# Editing a nanobody against a Terriglobus nucleotidyltransferase family protein

The starting design was a 122-residue nanobody, modelled against the helical face and a neighbouring strand of a nucleotidyltransferase family protein from Terriglobus sp. All structures and outcomes here were computed, so they are plausible predictions that no experiment has checked.

Target sequence: MTHDRALQILREHEPDFKAKSVTHLRLFGSVARDEATNTSDVDVMVDFDPDLTLTLWEMSSVRLDLCDFLSTPVDLVREKTLKPHIRERALREAVLAF

Starting nanobody: QVQLVESGGGLVQAGASLRLSCAASGSIFNLPDALLGWYRQAPGKQRELVAAIDLLTGSTNYADSVKGRFTISRDRAKNMVYLQMNSLKPEDTAVYYCNFNDLRPGAGRNSWGQGTQVTVSS

Structure prediction before any mutation:
């Protein structure tokens, strides 16, 4: 999965994610750095509407859509669930899809 | 790796009930940030999550289209999750899949069963 292709797919499906209360998706990790191999997972950071009472339901639904749309395994995280040093690195390299 | 096997599908009349079963190949009920869900896919449509249970807390959630009619439950001793489907409608016709979804950071894994067909005739 290449950097440009991943972003194209995420942007193409913005309405589908917005319907699930997603406000932003950011690409990070090896795909964001354009260093991914054919076996690399796609690292995606998600923001939800702050008024949403977030549960595992929403996370699972969004991740499975991402896996379907990208046709590859997705590691879906929220910013605040990352350990601080990992979060700082992820935010520096993050690329906003929408 | 969790293996999942669904059963209990079939052809029924509208208004009938069915109970789907999902057998898991390993202890799944004390994992943090893991969800077991029932998804369905009708021909030409996207898969949709219809019912789910948080494997640690036991909390349940449902799609609006099935709320009040479907009930997800678990039997930890038998390592089973069930979907009780009442007041079935033709719109519920789909292949139903059991899914184990590990949402721990870095896990990035989910497991699917083979699916079981539910057909509701009018």
């Amino acid at each position: 999965m290449t950097h440009d292709r991943a972003l194209q797919i995420l942007r193409e499906h913005e309405p589908d994610f917005k319907a699930k209360s997603v406000t932003h998706l950011r690409l990070f990790g090896s795909v964001a750095r354009d260093e991914a191999t054919n076996t690399s997972d796609v690292d995606v950071m998600v923001d939800f509407d702050p008024d949403l009472t977030l549960t595992l339901w929403e996370m699972s639904s969004v991740r499975l859509d991402l896996c379907d749309f990208l046709s590859t395994p997705v590691d879906l995280v929220r910013e605040k669930t990352l350990k601080p040093h990992i979060r700082e690195r992820a935010l520096r390299e993050a690329v906003l899809a929408f | 790796q969790v293996q999942l096997v669904e059963s209990g599908g079939g052809l029924v009349q509208a208004g009938a009930s069915l109970r789907l079963s999902c057998a898991a190949s390993g202890s799944i009920f004390n994992l943090p940030d893991a969800l077991l869900g029932w998804y369905r896919q009708a021909p030409g449509k996207q898969r949709e999550l219809v019912a789910a249970i948080d494997l640690l807390t036991g909390s349940t959630n449902y799609a609006d289209s099935v709320k009040g009619r479907f009930t997800i439950s678990r039997d930890r001793a038998k390592n089973m999750v069930y979907l009780q489907m009442n007041s079935l409608k033709p719109e519920d016709t789909a292949v139903y899949y059991c899914n184990f979804n590990d949402l721990r950071p870095g896990a990035g894994r989910n497991s699917w069963g083979q699916g079981t067909q539910v057909t509701v005739s009018s």

Nanobody numbering runs sequentially along the chain rather than following an antibody scheme. The binder's Leu49, Ala52, Asn61 and Ala63 gathered around the target's Trp57, while Leu35, Asp54 and Leu103 met the target's Leu56. Framework residues Tyr39 and Trp112 rested against the target's Leu64. From the CDR3 loop, Asn101 hydrogen-bonded to the target's Ser60 and Arg63, and Pro105 and Gly106 reached the target's strand at Val77 and Asp75.

Each mutant was made from, and compared with, the best design so far, called the baseline. All edits were to the binder.

## Alanine in place of Leu55, aspartate in place of Asn110

Leu55, in CDR2, had no lasting target contact, and Asn110, in CDR3, only grazed the target's Arg63. Together the edits were predicted to stabilize the complex, and the mutant became the baseline. Ala55 stayed clear of the target, while Asp110 formed a salt bridge with Arg63. That charge pairing may explain the gain, although neither edit was tried alone.

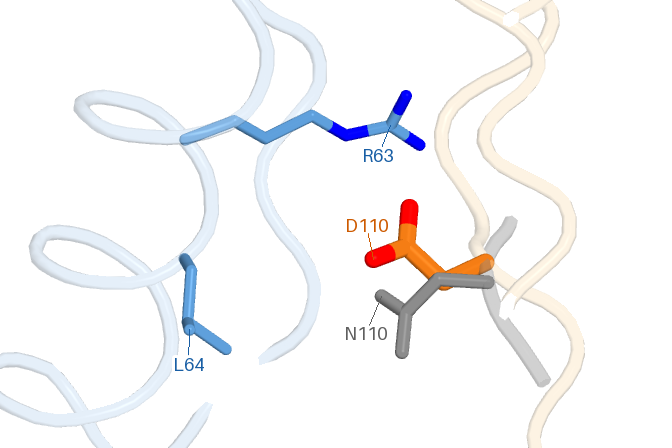
Aspartate in place of Asn110 beside the target's Arg63 and Leu64, with the old side chain gray, the new one orange and target residues blue. Each close-up shows one of several predicted models, with close polar atoms joined by dashes; a bond that most other predictions lack is treated as absent in the text.

## Aspartate in place of Asn101

Asn101 hydrogen-bonded to the target's Ser60 and Arg63. This single edit was predicted to stabilize the complex greatly and was carried into the baseline. Asp101 kept the bond to Ser60 and made a salt bridge with Arg63, against which the binder's Leu103 and Asp110 now also nestled. Aspartate is nearly the same shape as asparagine, so it probably supplied a complementary charge without disturbing the fit.

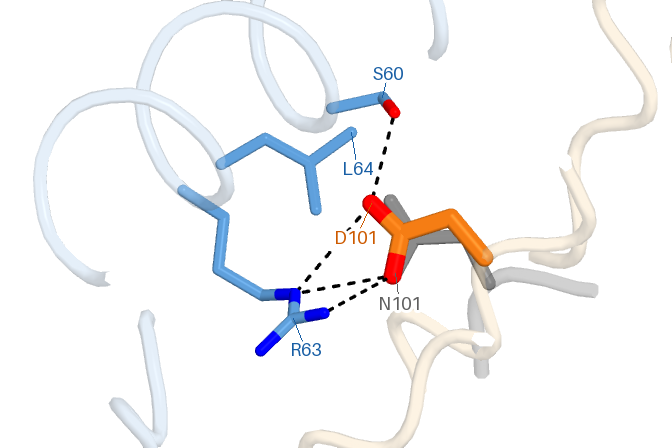
Aspartate in place of Asn101, with the target's Ser60, Arg63 and Leu64.

## Methionine in place of Asp101, glutamine in place of Gly108

Asp101 bonded to the target's Ser60 and Arg63, and Gly108, also in CDR3, hydrogen-bonded to Arg63 through its backbone. The pair was predicted to destabilize the complex. Gln108 made hydrogen bonds to the target's Arg63, Asp75 and the backbone of Leu76, but Met101 merely lay against Ser60 and Arg63. The new bonds may have been too little to repay the lost salt bridge.

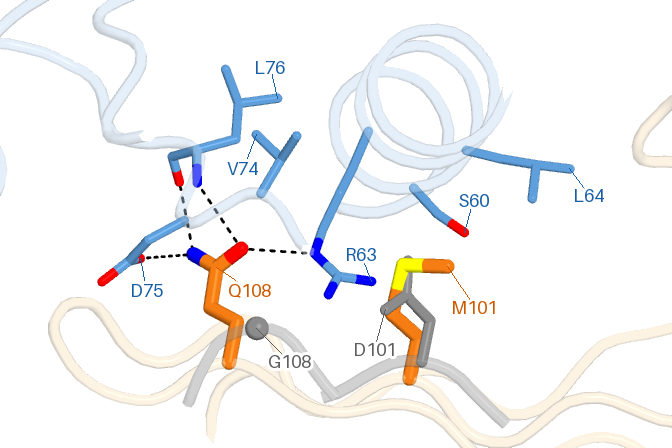
Methionine in place of Asp101 and glutamine in place of Gly108, with the target's Ser60, Arg63, Asp75 and Leu76.

## Proline in place of Leu35, glutamate in place of Asp110

Leu35, in CDR1, leaned on the target's Leu56, while Asp110 paired with the target's Arg63 and touched Leu64. A large destabilization was predicted. The nanobody adopted a different pose, in which Pro35 still met Leu56 but Glu110 had no persistent contact. Proline restricts the backbone and glutamate holds its charge farther out, so either could have upset the fit.

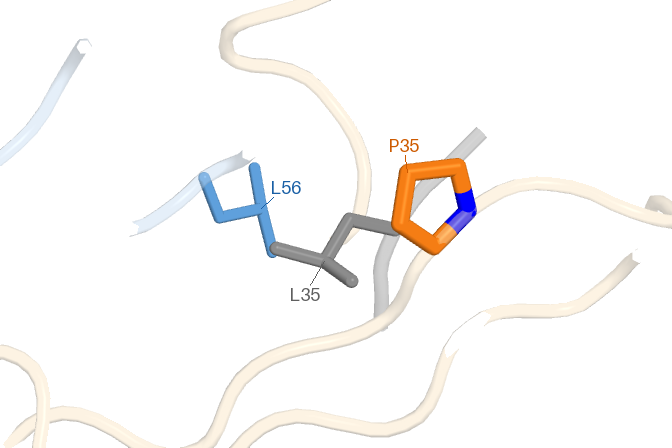
Proline in place of Leu35 near the target's Leu56, with the old binder laid onto the new pose.

## Tryptophan in place of Asp101

Asp101 supplied a hydrogen bond to the target's Ser60 and a salt bridge to Arg63. Replacing it was predicted to destabilize the complex severely. Trp101 spread over the target's Met59, Ser60 and Arg63 without either bond. The pose shifted, breaking a salt bridge between the binder's Arg47 and the target's Asp68. Like the methionine mutant, this suggested that bulk could not substitute for a compact, charged group here.

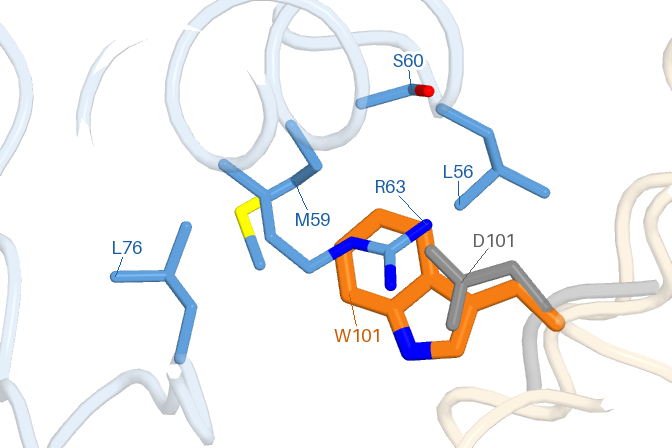
Tryptophan in place of Asp101 near the target's Met59, Ser60 and Arg63, with the old binder laid onto the new pose.

## Methionine in place of Asp110

Asp110 lay against the target's Arg63 and Leu64 and formed a salt bridge with the arginine. Predicted stability was essentially unchanged, and the baseline was retained. Met110 kept only the Leu64 contact, while the binder's Tyr39 and Asp102 gained hydrogen bonds to the target's Ser60 and Arg63, respectively. With Asp101 already neutralizing Arg63, this salt bridge appeared dispensable.

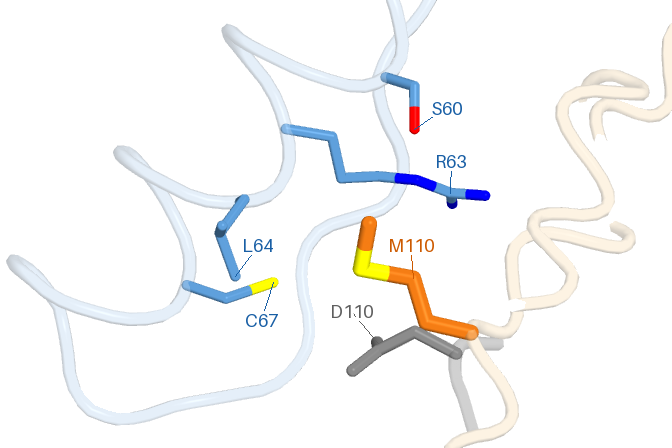
Methionine in place of Asp110, with the target's Ser60, Arg63, Leu64 and Cys67.

## Asparagine in place of Asp33, glutamine in place of Arg109

Asp33, in CDR1, brushed the target's Leu56, and Arg109, in CDR3, brushed the target's Arg63. These edits were predicted to destabilize the complex strongly. Both replacements remained marginal to the interface, though the binder's Leu103 lost touch with Arg63 and Asp110 with the target's Leu64. Such small contact changes did not explain so large an effect.

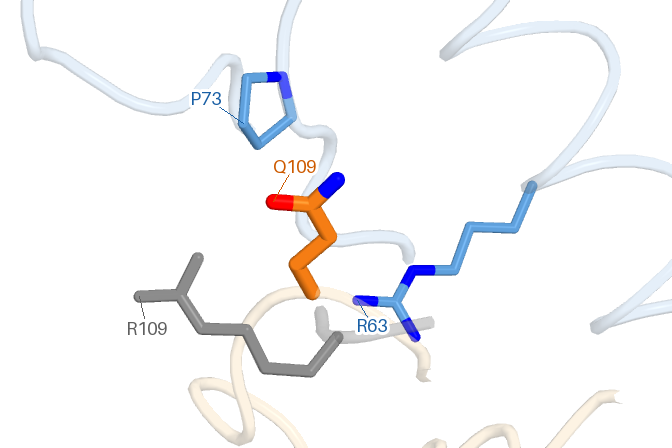
Glutamine in place of Arg109, with the target's Arg63 and Pro73.

## Isoleucine in place of Leu35, aspartate in place of Asn61

Leu35 contacted the target's Leu56, and Asn61, in CDR2, lay against the target's Trp57. The combination was predicted to be highly destabilizing. No reliable binding arrangement emerged, so new contacts could not be assigned. A branch closer to the backbone at position 35 and a charge beside the target's indole ring were both possible causes.

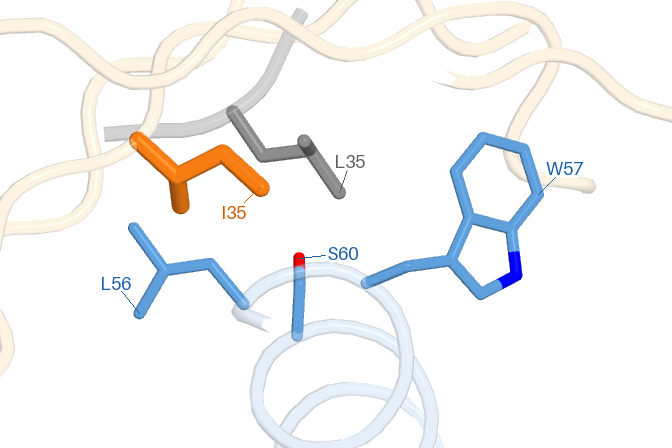
Isoleucine in place of Leu35, with the target's Leu56, Trp57 and Ser60.

## Leucine in place of Asp54

In the baseline, Asp54 of CDR2 only skimmed the target's Leu56. The edit was predicted to destabilize the complex sharply. Leu54 pressed against the target's Leu56 and Trp57, but the binder's Leu49 and Ala63 lost contact with that tryptophan. The added hydrophobic group may have disturbed an existing fit, or the aspartate may have been supporting the binder's loops.

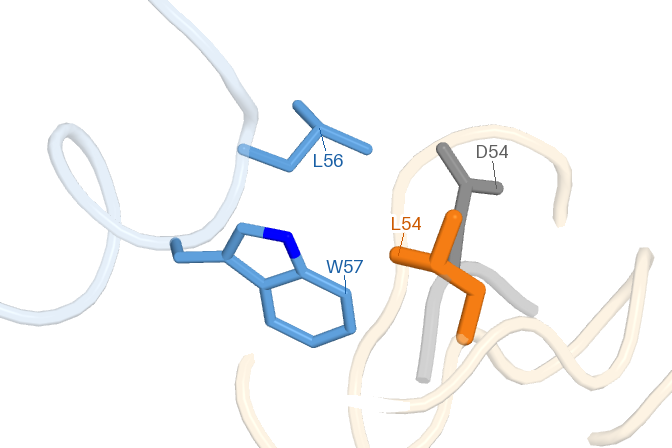
Leucine in place of Asp54, with the target's Leu56 and Trp57.

## Tyrosine in place of Leu35, aspartate in place of Arg109

Leu35 sat against the target's Leu56, whereas Arg109 had only fleeting contact with the target's Arg63. The prediction was a severe destabilization, and the mutant could not be placed on the target with confidence. A bulky ring might have crowded Leu56, or the charge reversal might have altered CDR3, but the two effects could not be separated.

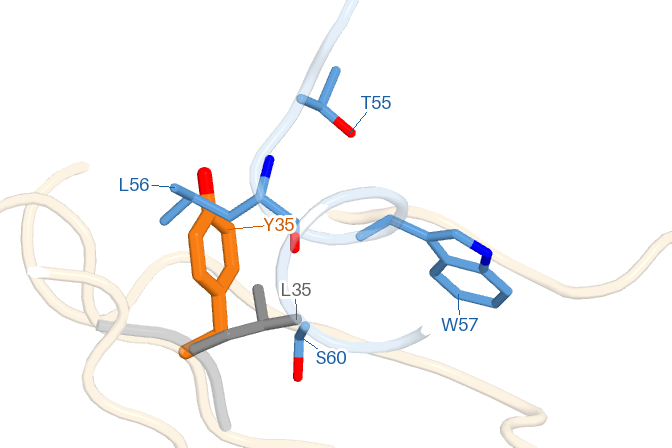
Tyrosine in place of Leu35 near the target's Leu56, Trp57 and Ser60, with the mutant laid onto the baseline's pose.

## Tyrosine in place of Asn61

Asn61 formed part of the surface around the target's Trp57. Tyrosine there was predicted to destabilize the complex. It kept the Trp57 contact and also reached the target's Thr55, so the contacts offered no clear cause. Aromatic rings often pair well, but this site may have suited a smaller side chain.

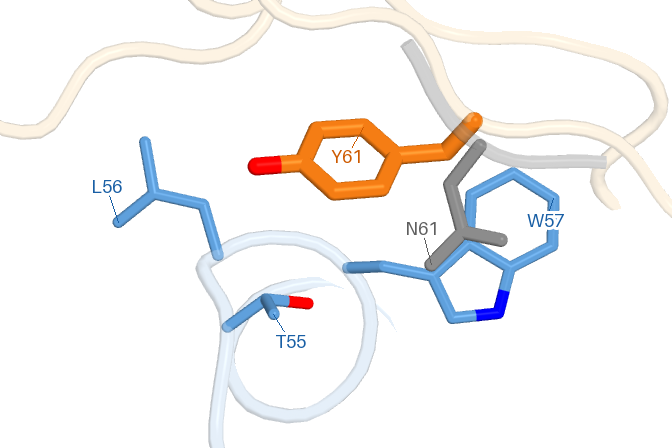
Tyrosine in place of Asn61, with the target's Thr55, Leu56 and Trp57.

## Arginine in place of Leu56, glutamine in place of Arg109

The binder's own Leu56, in CDR2, made no consistent target contact, and Arg109 grazed the target's Arg63. This mutant was predicted to destabilize the complex substantially. Arg56 remained unengaged and Gln109 met the target's Pro73, while the binder's Leu103 and Asp110 fitted less closely around Arg63. Every replacement of Arg109 had accompanied a large loss, hinting at a role in shaping CDR3, though each came with another edit.

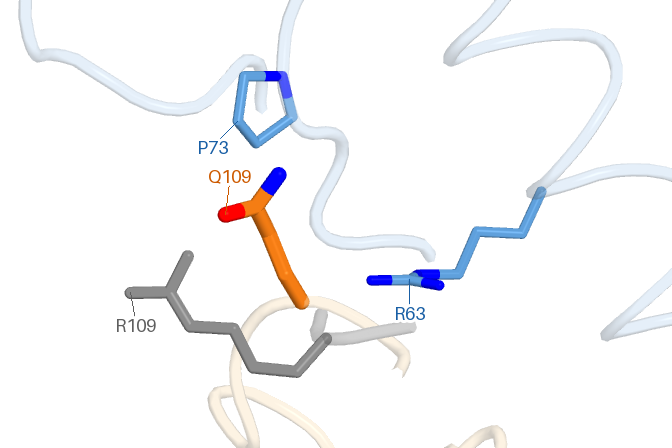
Glutamine in place of Arg109, shown beside the target's Arg63 and Pro73.

## Tryptophan in place of Asp33, valine in place of Asp110

Asp33 lightly touched the target's Leu56, and Asp110 engaged the target's Arg63 and Leu64. Destabilization was predicted for this pair. Trp33 only skimmed the target's Leu56 and Thr81, and Val110 kept the Leu64 contact alone. Since methionine had been tolerated at position 110, the missing salt bridge was probably not the whole cause; valine's shape or the poorly engaged tryptophan may have contributed.

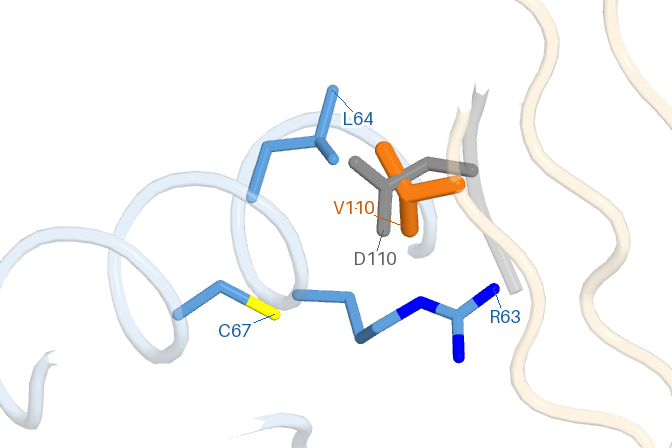
Valine in place of Asp110, with the target's Arg63, Leu64 and Cys67.

## Isoleucine in place of Leu103, leucine in place of Asp110

Leu103, in CDR3, spanned the target's Leu56, Met59, Ser60 and Arg63, while Asp110 met Arg63 and Leu64. The edits were predicted to destabilize the complex. Ile103 no longer reached Arg63, and Leu110 made only glancing contacts. Methionine at position 110 had also loosened the fit around Arg63 without penalty, so the cause remained uncertain.

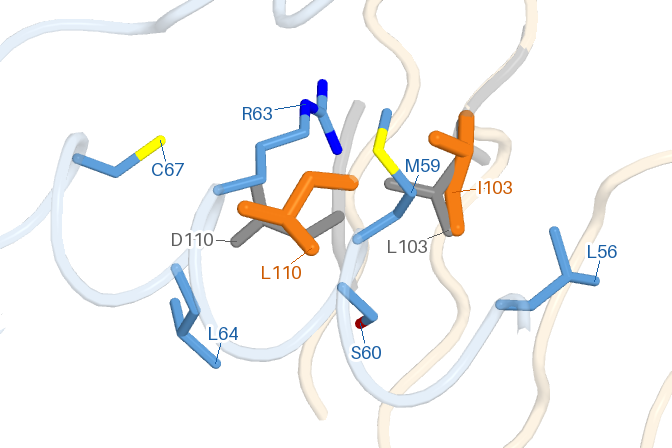
Isoleucine in place of Leu103 and leucine in place of Asp110, with the target's Leu56, Met59, Arg63 and Leu64.

## Tyrosine in place of Asp33, asparagine in place of Asp54

Both aspartates lay at the fringe of the target's Leu56. Exchanging them was predicted to destabilize the complex greatly. Tyr33 settled against Leu56 while Asn54 stayed peripheral, and the binder's Leu103 and Asp110 slipped from the target's Arg63 and Leu64, respectively. Every mutant lacking either aspartate had fared poorly, suggesting that their charge or their support of the loops mattered more than direct contact.

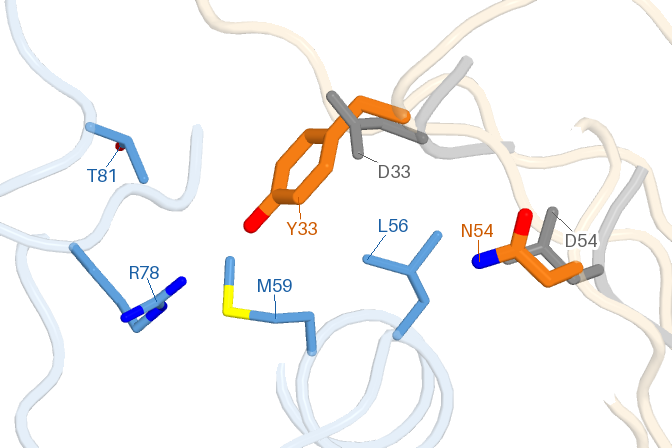
Tyrosine in place of Asp33 and asparagine in place of Asp54, with the target's Leu56, Met59, Arg78 and Thr81.

## Valine in place of Leu35

Leu35 made a hydrophobic contact with the target's Leu56. On its own, valine was predicted to destabilize the complex. It touched the target's Leu56 and Ser60, but the binder's Ala63 parted from the target's Trp57. The shorter side chain, branched next to the backbone, may have changed how the surfaces seated.

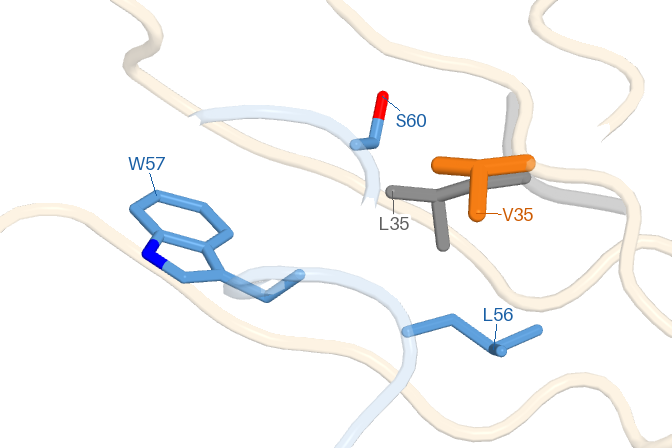
Valine in place of Leu35, with the target's Leu56, Trp57 and Ser60.

## Valine in place of Leu31, alanine in place of Leu56

Neither the binder's Leu31, in CDR1, nor its Leu56, in CDR2, had a sustained target contact. Shortening both was predicted to stabilize the complex, and this mutant became the baseline. The new residues also stayed away from the target. Elsewhere, the binder's Leu35 gained contact with the target's Ser60, and Gly108 lost its backbone bond to the target's Arg63. Any benefit was presumably indirect, perhaps through loop shape, and could not be assigned to either edit.

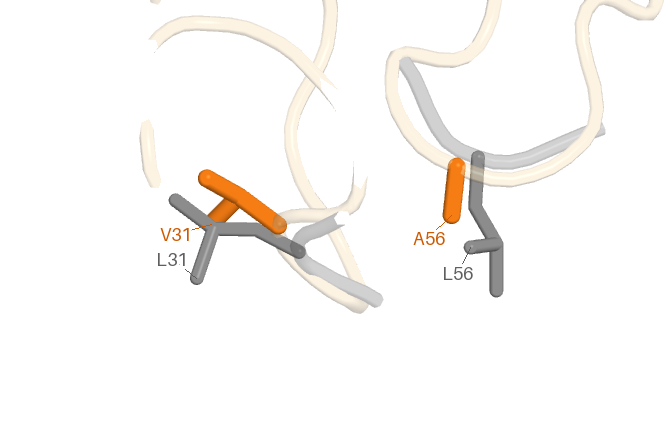
Valine in place of the binder's Leu31 and alanine in place of its Leu56, with no target residue close enough to draw.

## Threonine in place of Ala52, leucine in place of Gly106

Ala52, in CDR2, touched the target's Trp57, and the backbone of Gly106, in CDR3, hydrogen-bonded to the target's Asp75. A large destabilization was predicted. Thr52 retained its contact, while Leu106 lost the hydrogen bond and met the target's Phe28, Val77 and Leu82. The binder's Asp101 also sat less snugly. Leucine may have distorted a turn that needed glycine, or threonine may have crowded Trp57.

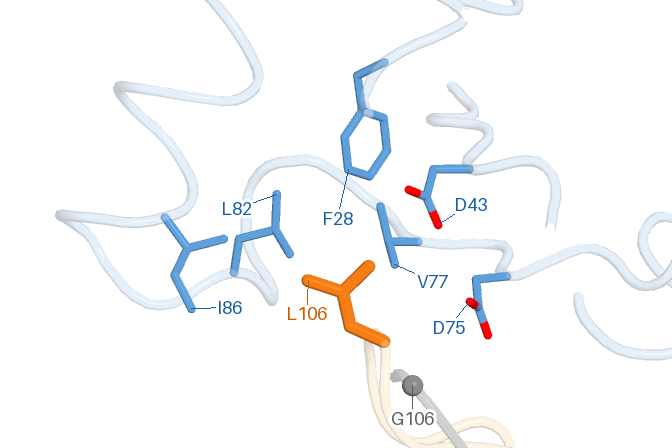
Leucine in place of Gly106, with the target's Phe28, Asp75, Val77 and Leu82.

## Isoleucine in place of Leu35

In the current baseline, Leu35 touched the target's Leu56 and Ser60. Isoleucine, now tried alone, was predicted to destabilize the complex. It kept the Leu56 contact but lost Ser60. Isoleucine and valine both branch beside the backbone, so this position appeared to favor leucine's shape over hydrophobicity alone.

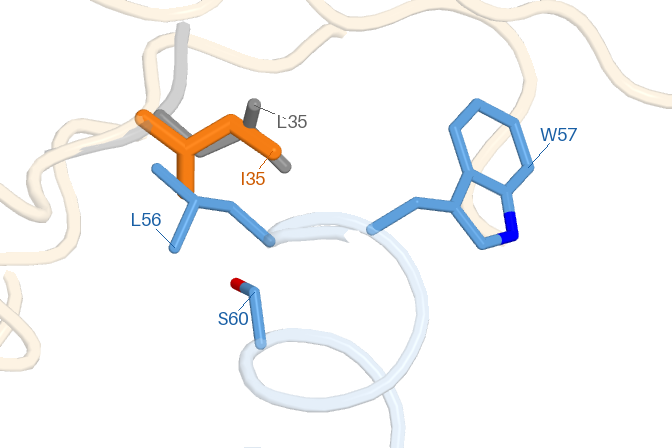
Isoleucine in place of Leu35, shown beside the target's Leu56, Trp57 and Ser60.

## What the predictions favor for this target

The best design carried valine in place of Leu31, alanine in place of both Leu55 and Leu56, and aspartate in place of both Asn101 and Asn110. Its interface was modelled with confidence, and these edits together were predicted to stabilize the complex greatly relative to the start.

Final nanobody: QVQLVESGGGLVQAGASLRLSCAASGSIFNVPDALLGWYRQAPGKQRELVAAIDAATGSTNYADSVKGRFTISRDRAKNMVYLQMNSLKPEDTAVYYCNFDDLRPGAGRDSWGQGTQVTVSS

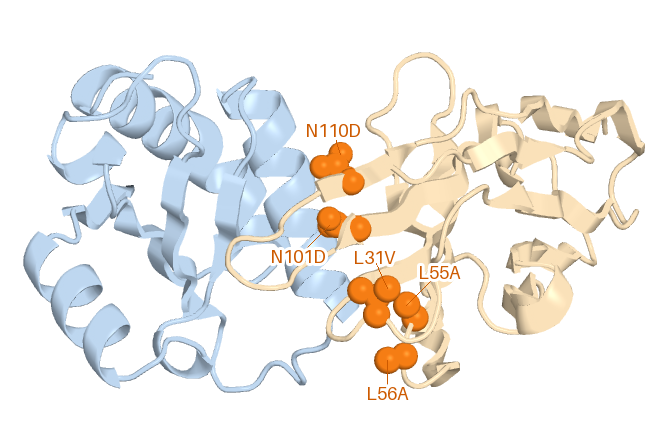
The whole final complex, with the target pale blue, the binder pale orange and side chains that differ from the start as orange spheres.

Most clearly, the predictions favored a compact acid at binder position 101, able to pair with the target's Arg63 while hydrogen-bonding to Ser60. Position 110 accepted either aspartate or methionine, both of which reached the target's Leu64. Framework residues Tyr39 and Trp112 also covered that leucine, and Arg47 paired with the target's Asp68.

Around the target's Leu56, leucine was favored at binder position 35 and, less certainly, at 103. The target's Trp57 was best accommodated by the original Leu49, Ala52, Asn61 and Ala63, while Pro105 and Gly106 held CDR3 against the target's strand. Smaller residues at binder positions 31, 55 and 56 accompanied predicted gains without touching the target.

The predictions argued against bulky, uncharged side chains at position 101, branching next to the backbone at 35, and larger residues at 54 or 61. On weaker evidence from paired edits, they also favored keeping the binder's Asp33, Gly106 and Arg109. Additional contacts were often no advantage when they came at the expense of the existing fit.